# Design review: a minibinder against ribosomal protein eL33

Target, large ribosomal subunit protein eL33 from Methanopyrus kandleri: MSEVKRGVIVNYRMGRHTQDPRQCIIEFEGVESRSEAAQLIGKEVIWKHPETGKVIRGKVVDTHGNNGAVRVRFERGLPGQALGTEVTLK

Starting minibinder, 85 residues: GPPPPSELVIKYMFRHSKRRYRRAMRSGGLTRREARRLRREFRRLERVYNNGSLEDPEFRREMGREFKRFNRVIERLERLVEERQ

Structure prediction before any mutation:
């Protein structure tokens, strides 16, 4: 599989009874199935604040749904404006 | 100020918003009035998305504001449905 470089934080909300403020749902370019998404588990994800350039690192911990989304746990909670911003896969 | 959202962000956020909308409408948990409100809000989002150019940074800023508007509405409605279950 080609290196996947860019993704989008599409959601923070994880489920009905559980929230972890450090976890986000991310869709990566070119990753369209659960099988493809599973190949990303363990990989590092970099979020860079669009104004300040501050970096927060995370790791893909699981697949999410059947359309290629993944769940990523960041080292700390992202700021509220991170929804709808880009990340890179390292 | 912040840069406008990229084309990738807008495409993926719209795809996600559409899936989220369809899931909420299929849930059976919205009242008739809530479903009408959500449908109106999604049609607005869809109309703006379909009538602009992703190459235009001002359009991309507009889409960012439209996603925020839509997100506030659908998040509230999803929470209400969750609370009823």
């Amino acid at each position: 599989m080609s290196e996947v470089k860019r993704g989008v934080i599409v959601n923070y909300r994880m489920g009905r009874h559980t929230q972890d403020p450090r976890q986000c749902i991310i869709e990566f370019e070119g990753v369209e199935s659960r099988s493809e998404a599973a190949q990303l588990i363990g990989k590092e994800v970099i979020w860079k604040h669009p104004e300040t350039g501050k970096v927060i690192r995370g790791k893909v911990v699981d697949t999410h749904g059947n359309n290629g989304a993944v769940r990523v746990r960041f080292e700390r909670g992202l700021p509220g404006q991170a929804l709808g911003t880009e990340v890179t896969l390292k | 100020g912040p840069p406008p959202p990229s084309e990738l962000v807008i495409k993926y956020m719209f795809r996600h918003s559409k899936r989220r909308y369809r899931r909420a409408m299929r849930s059976g948990g919205l009242t008739r009035r809530e479903a009408r409100r959500l449908r109106r809000e999604f049609r607005r989002l869809e109309r703006v998305y379909n009538n602009g150019s992703l190459e235009d940074p001002e359009f991309r800023r507009e889409m960012g504001r439209e996603f925020k508007r839509f997100n506030r509405v659908i998040e509230r409605l999803e929470r209400l449905v969750e609370e009823r279950q």

The site centred on a nonpolar strand surface formed by target Val8, Val10 and Gly84, bordered by the acidic Glu27, Glu29, Glu32 and Glu86. The binder laid helix 1 across it, while its N-terminal loop reached target Pro50 and Glu51 and helix 3 reached target Arg16. All structures and binding effects here were computed, not measured.

Each mutant changed binder residues in the current lead, the best design up to that point.

## 1. Leu8Val, Tyr12Ile, Asn71Ala, Glu82Arg

The complex bearing these changes was predicted to be looser than the starting one. The shortened binder residue 8 lost target Val8, although Ile12 kept that contact. Binder Arg82 traded a backbone hydrogen bond with target Arg16 for a like-charge encounter. Lost packing and repulsion may both have contributed.

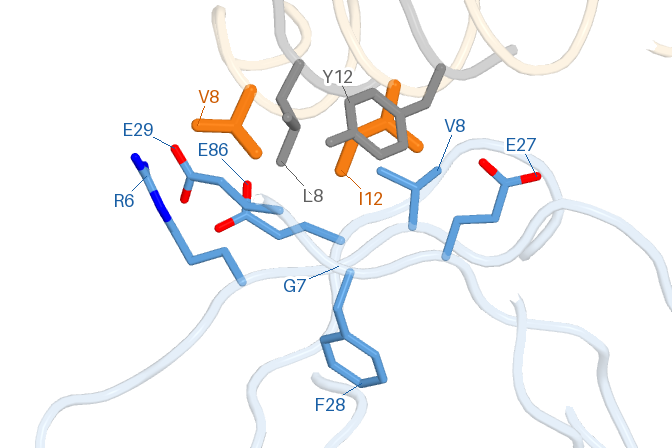
Tyr12Ile and Leu8Val near target Arg6, Val8, Glu27 and Glu29, with old side chains gray, new ones orange and target residues blue. The close-ups each come from a single predicted structure, whose polar contacts are dashed; the text counts only contacts that most of the models share.

## 2. Tyr12Ile, Val48Met, Asn71Tyr, Ile74Leu

In the model, these changes left the binder worse at binding. Binder Tyr71 gained a hydrogen bond to the target Val10 backbone and leaned on target Leu83. However, binder Ile12 fell short of target Glu29, and binder Leu8 lost target Val8. Thinner packing along helix 1 may have outweighed the gains.

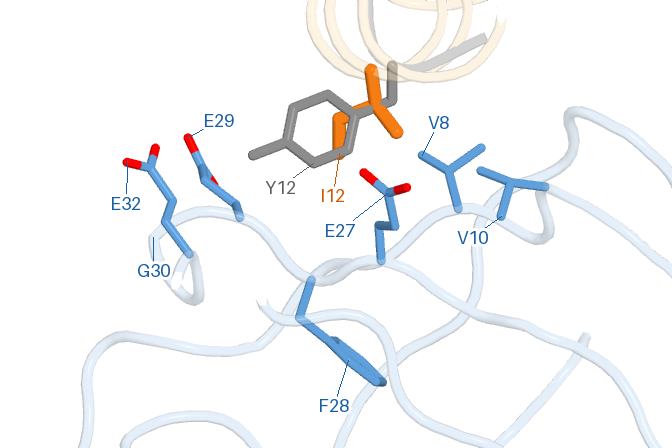
Tyr12Ile near target Val8, Glu27 and Glu29.

## 3. Val9Ala, Tyr12Ile, Arg15Lys, Leu80Arg

This set was predicted to roughly match the current lead and was not kept. Binder Ala9 touched only target Val8, and binder Lys15 kept the salt bridge to target Glu32 but not Glu27. Smaller nonpolar residues at 9 and 12 thus seemed tolerable together.

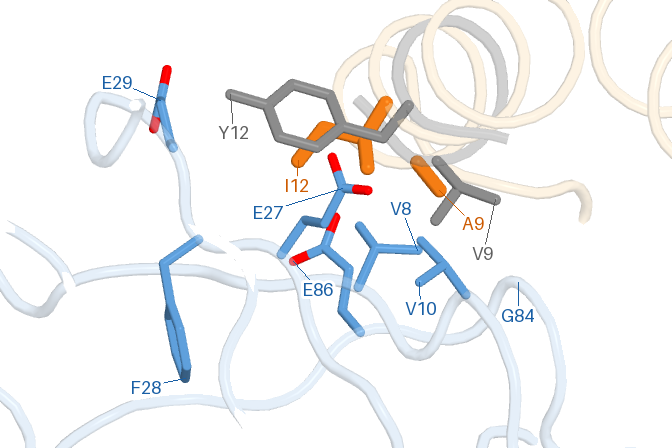
Tyr12Ile and Val9Ala near target Val8, Glu27 and Gly84.

## 4. Val9Tyr, Tyr12Ile, His16Leu, Asn71Trp

This mutant was expected to bind far worse. It could not be placed reliably, so its contacts were unknown. Leucine cannot make the hydrogen bond that binder His16 gave the target Val10 backbone, and tyrosine may have been too bulky for position 9.

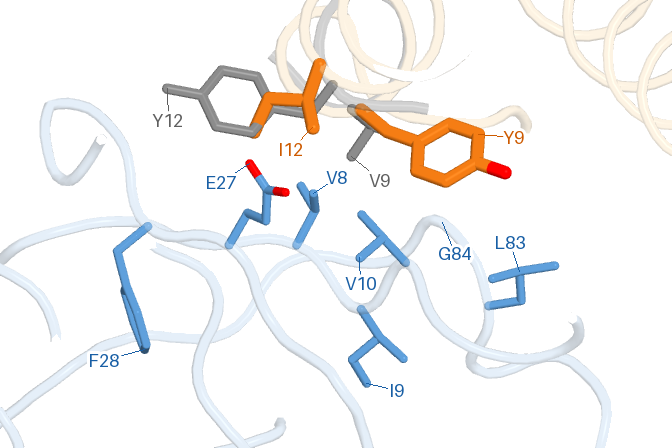
Val9Tyr and Tyr12Ile with target Val8, Val10 and Gly84.

## 5. Leu8Asp, Val9Ser, Tyr12Val, Met13Tyr

These changes hurt predicted binding severely and left the binding mode uncertain. The original residues had all rested against target Val8. Polar side chains at 8 and 9 plausibly spoiled that hydrophobic cover, and aspartate may have repelled target Glu29.

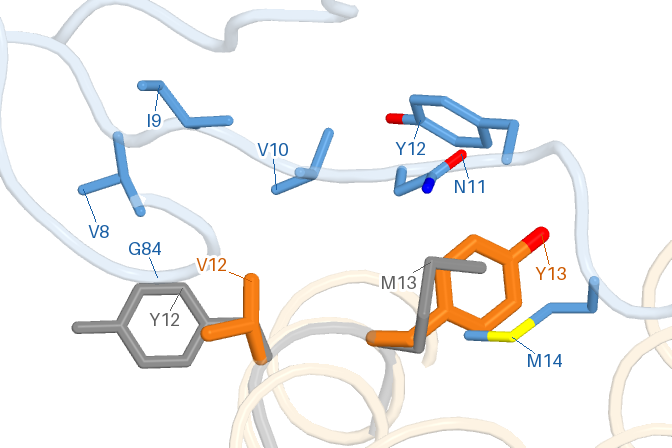
Tyr12Val and Met13Tyr near target Val8, Val10 and Asn11, with the old binder laid onto the new pose.

## 6. Met13Leu, Arg15Tyr, Glu78Val, Arg79Asp

With these changes, the modelled complex was far looser than the current lead's, and no dependable arrangement emerged. Binder Arg15 had paired with target Glu27 and Glu32, a role neutral tyrosine cannot fill. Branched leucine may also have fitted target Val8 and Val10 less well than flexible methionine.

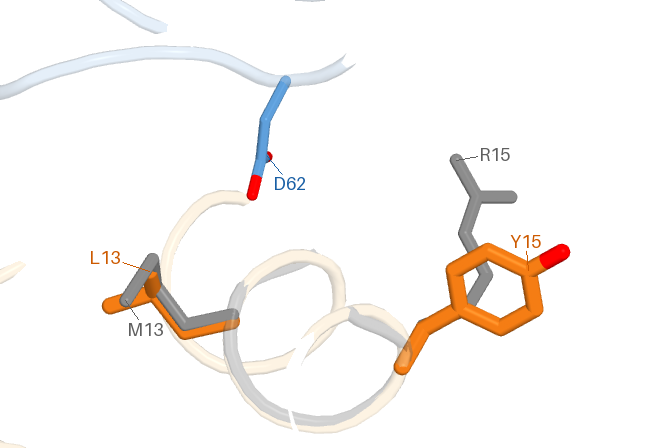
Met13Leu and Arg15Tyr with target Asp62, the old binder overlaid on the new pose.

## 7. Ser6His, Met13Thr, Arg19Gln, Arg79Asp

In the model, this combination left the binder much worse at binding. It sat differently, with binder Thr13 and Gln19 off the target and the hydrogen bond from position 6 to target Glu86 gone. A new salt bridge from binder Asp79 to target Arg16 evidently did not compensate.

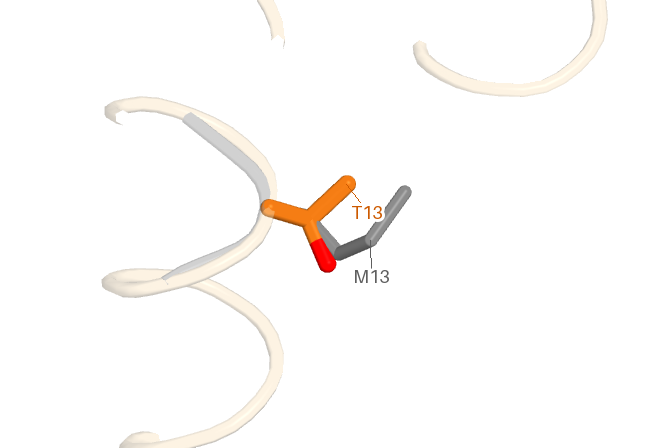
Met13Thr with the old binder overlaid on the new pose and no target residue near enough to draw.

## 8. Pro2Tyr, Val9Ile, His16Tyr, Arg19Ser

This set was computed to fall far short of the current lead, still the starting design. Its placement was too uncertain to read contacts. Binder His16 had hydrogen-bonded to the target Val10 backbone and binder Arg19 had paired with target Glu27, roles that bulky tyrosine and short serine may not have filled.

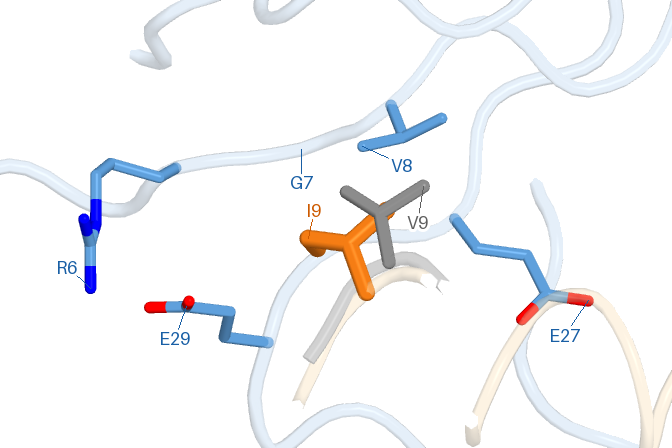
Val9Ile near target Arg6, Val8 and Glu27, with the old binder overlaid on the new pose.

## 9. Val9Ala, Val48Ala, Lys68His, Glu82Asp

This mutant was predicted to bind better and became the current lead. Binder Ala9 kept target Val8 but gave up Gly84, Thr85 and Glu86, while binder Asp82 let go of target Arg16. Binder residues 48 and 68 made no lasting contact. The contacts did not explain the gain.

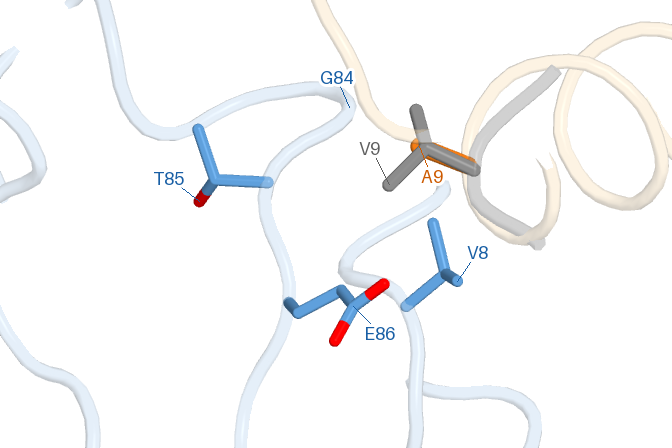
Val9Ala near target Val8, Gly84, Thr85 and Glu86.

## 10. Arg37Lys, Glu62Arg, Asn71His, Val81Ala

These changes helped predicted binding and were carried forward. Binder Asn71 had only grazed target Leu83, whereas His71 settled against it, joined by binder His68. Binder Asp82 also reached target Arg16. The histidine rings may have covered the leucine usefully, though the other changes, which lacked steady contacts, could have contributed.

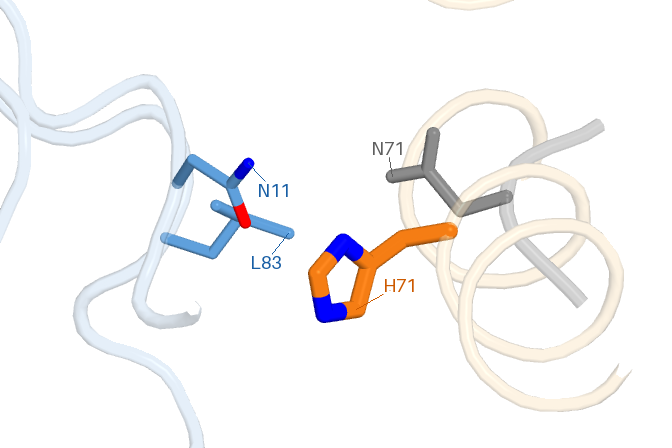
Asn71His near target Asn11 and Leu83.

## 11. Leu8Arg, Tyr12Asn, Arg19Gln, Arg79Glu

The complex bearing these changes was expected to be far looser than the current lead's, and its geometry was unreliable. Binder Leu8 and Tyr12 had covered target Val8. Their polar replacements probably suited it poorly, and arginine risked repelling target Arg6.

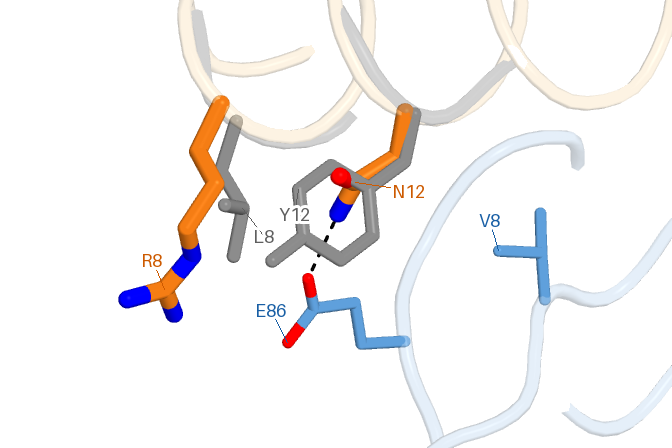
Tyr12Asn and Leu8Arg near target Val8 and Glu86, with the old binder overlaid on the new pose.

## 12. Pro2Tyr, Pro3Leu, Ser6Arg, His68Ile

As modelled, these changes left a much poorer binder. Its positions 2 and 3 released target Glu51 and Pro50, and position 6 lost its hydrogen bond to target Glu86. Binder Ile68 kept target Gln81 but not Leu83, and binder His16 lost its bond to target Val10. The rigid prolines may have held the loop in place.

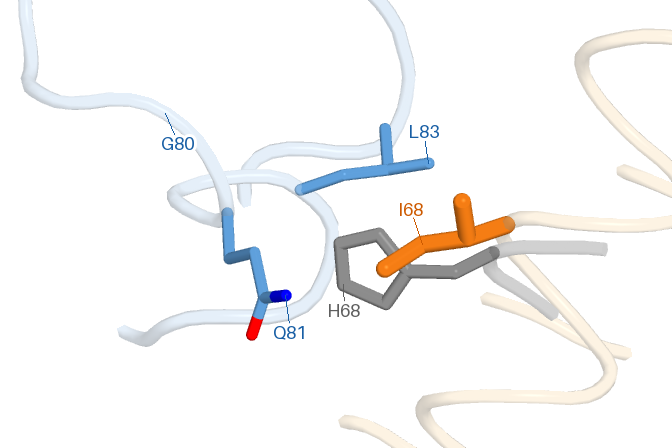
His68Ile near target Gly80, Gln81 and Leu83.

## 13. Gly1Lys, Arg15Asn, Arg79Gln, Asp82Glu

This set was predicted to underperform the current lead by a wide margin. Binder Asn15 lost the salt bridges to target Glu27 and Glu32, and binder His16 lost its bond to target Val10. Binder Glu82 gained salt bridges to target Arg13 and Arg16, suggesting that pairing on helix 3 could not replace pairing on helix 1.

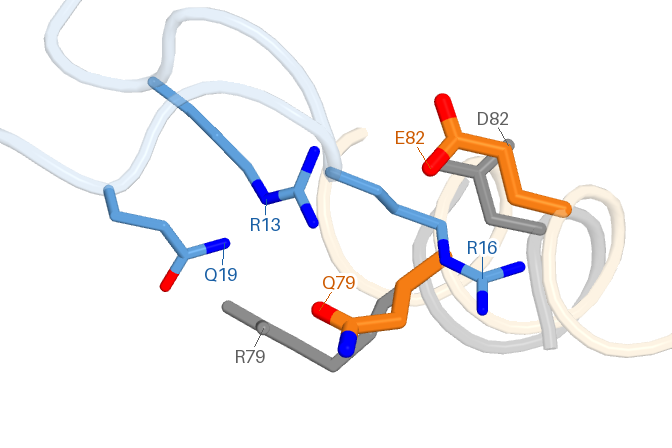
Asp82Glu and Arg79Gln near target Arg13, Arg16 and Gln19.

## 14. Tyr12Ile, Ser17Leu, Arg22Gln, Glu75Thr

This mutant was expected to bind slightly better and became the current lead. Binder Ile12 kept target Val8 and Glu27 but not Glu29, and the other new residues made no steady contact. Binder His16 added a hydrogen bond to target Glu27, and binder His71 met target Asn11. These gains may have helped, but Tyr12Ile had also appeared in poorer mutants and could not be credited alone.

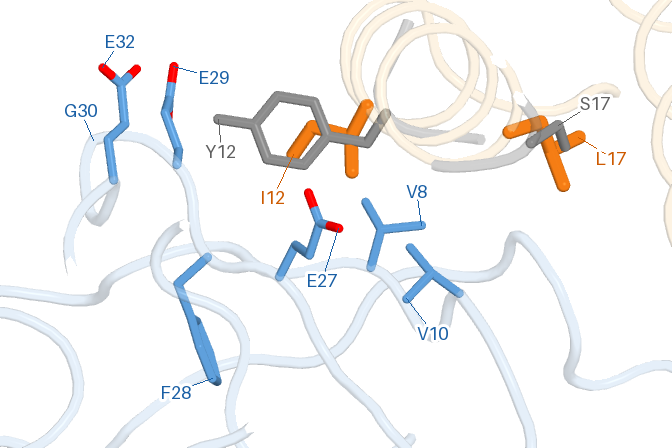
Tyr12Ile and Ser17Leu with target Val8, Val10, Glu27 and Glu29.

## 15. Gly1Arg, Leu8Arg, Met13Ile, Gln85Asp

These changes hurt computed binding greatly. Binder Arg8 formed salt bridges with target Glu29 and Glu86 but lay close to target Arg6. Binder Ile13 kept methionine's partners and added target Leu83, yet binder His16 lost its bond to target Val10. Repulsion or a small helix shift may have been responsible.

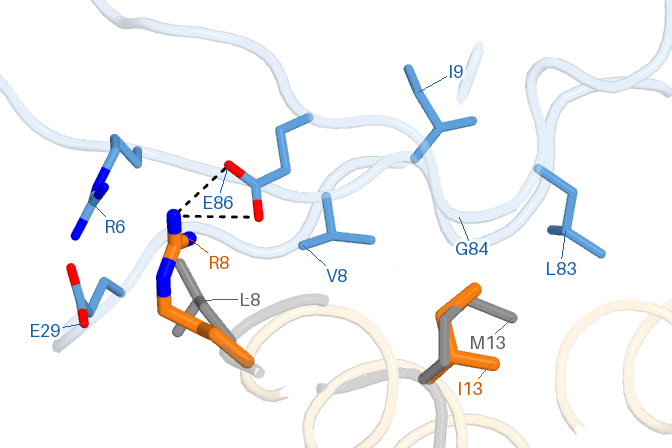
Met13Ile and Leu8Arg near target Arg6, Val8, Glu29, Leu83 and Glu86.

## 16. Gly1Asn, Ala9Gln, Arg19Asn, Arg20Gln

With these changes, the predicted complex was far looser than the current lead's. Binder Gln9 hydrogen-bonded to the target Gly84 backbone, but binder Asn19 scarcely reached target Asn67. Binder Pro2 and Pro3 lost their contacts, and His16 its bond to target Val10. The longer residue 9 may have displaced the helix.

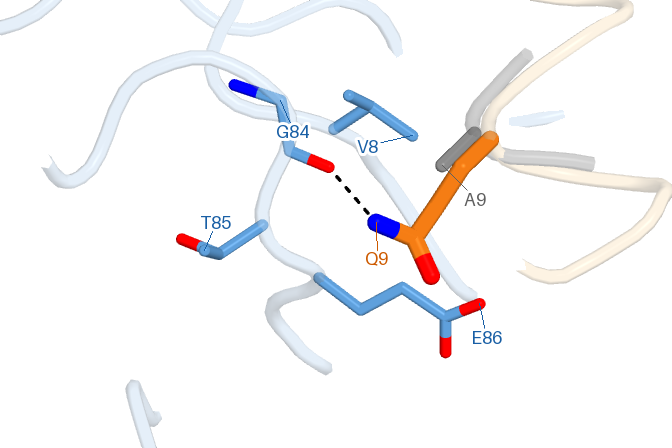
Ala9Gln near target Val8, Gly84, Thr85 and Glu86.

## What this target wants

The best design was mutant 14, which also carried the changes from mutants 9 and 10. It was predicted to bind far better than the start, with a confidently modelled interface.

Final sequence: GPPPPSELAIKIMFRHLKRRYQRAMRSGGLTRREARKLRREFRRLERAYNNGSLEDPEFRRRMGREFHRFHRVITRLERLADERQ

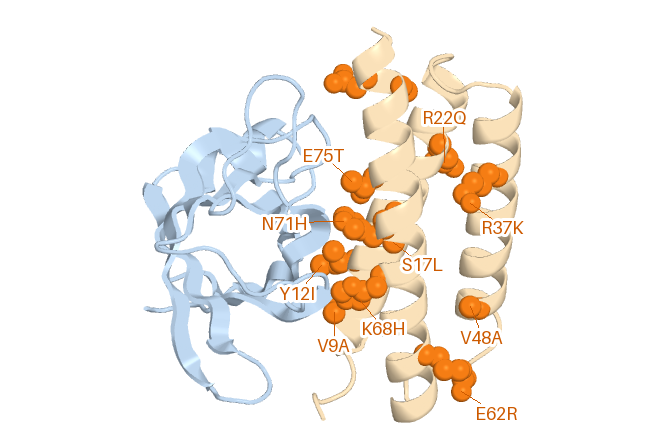
The final complex, with the target pale blue, the binder pale orange and side chains that differ from the start as orange spheres.

Changes always came in groups, so preferences at single positions remain inferences. The predictions favored nonpolar cover around target Val8 and Val10 from binder helix 1: leucine at 8, alanine or valine at 9, isoleucine or tyrosine at 12, and methionine at 13. Alongside it, they favored a positive residue at 15 facing target Glu27 and Glu32, histidine at 16 bonded to the target Val10 backbone, and arginine at 19 reaching target Asn67. At the edges, they favored keeping binder Pro2, Pro3 and Ser6, with histidines at 68 and 71 against target Leu83.

Every mutant replacing binder Met13, His16 or Arg19 was predicted to be far worse. So were those with a charge at 8, a larger or polar residue at 9, or a neutral residue at 15. Extra salt bridges elsewhere did not rescue predicted binding once helix 1 had lost its central contacts.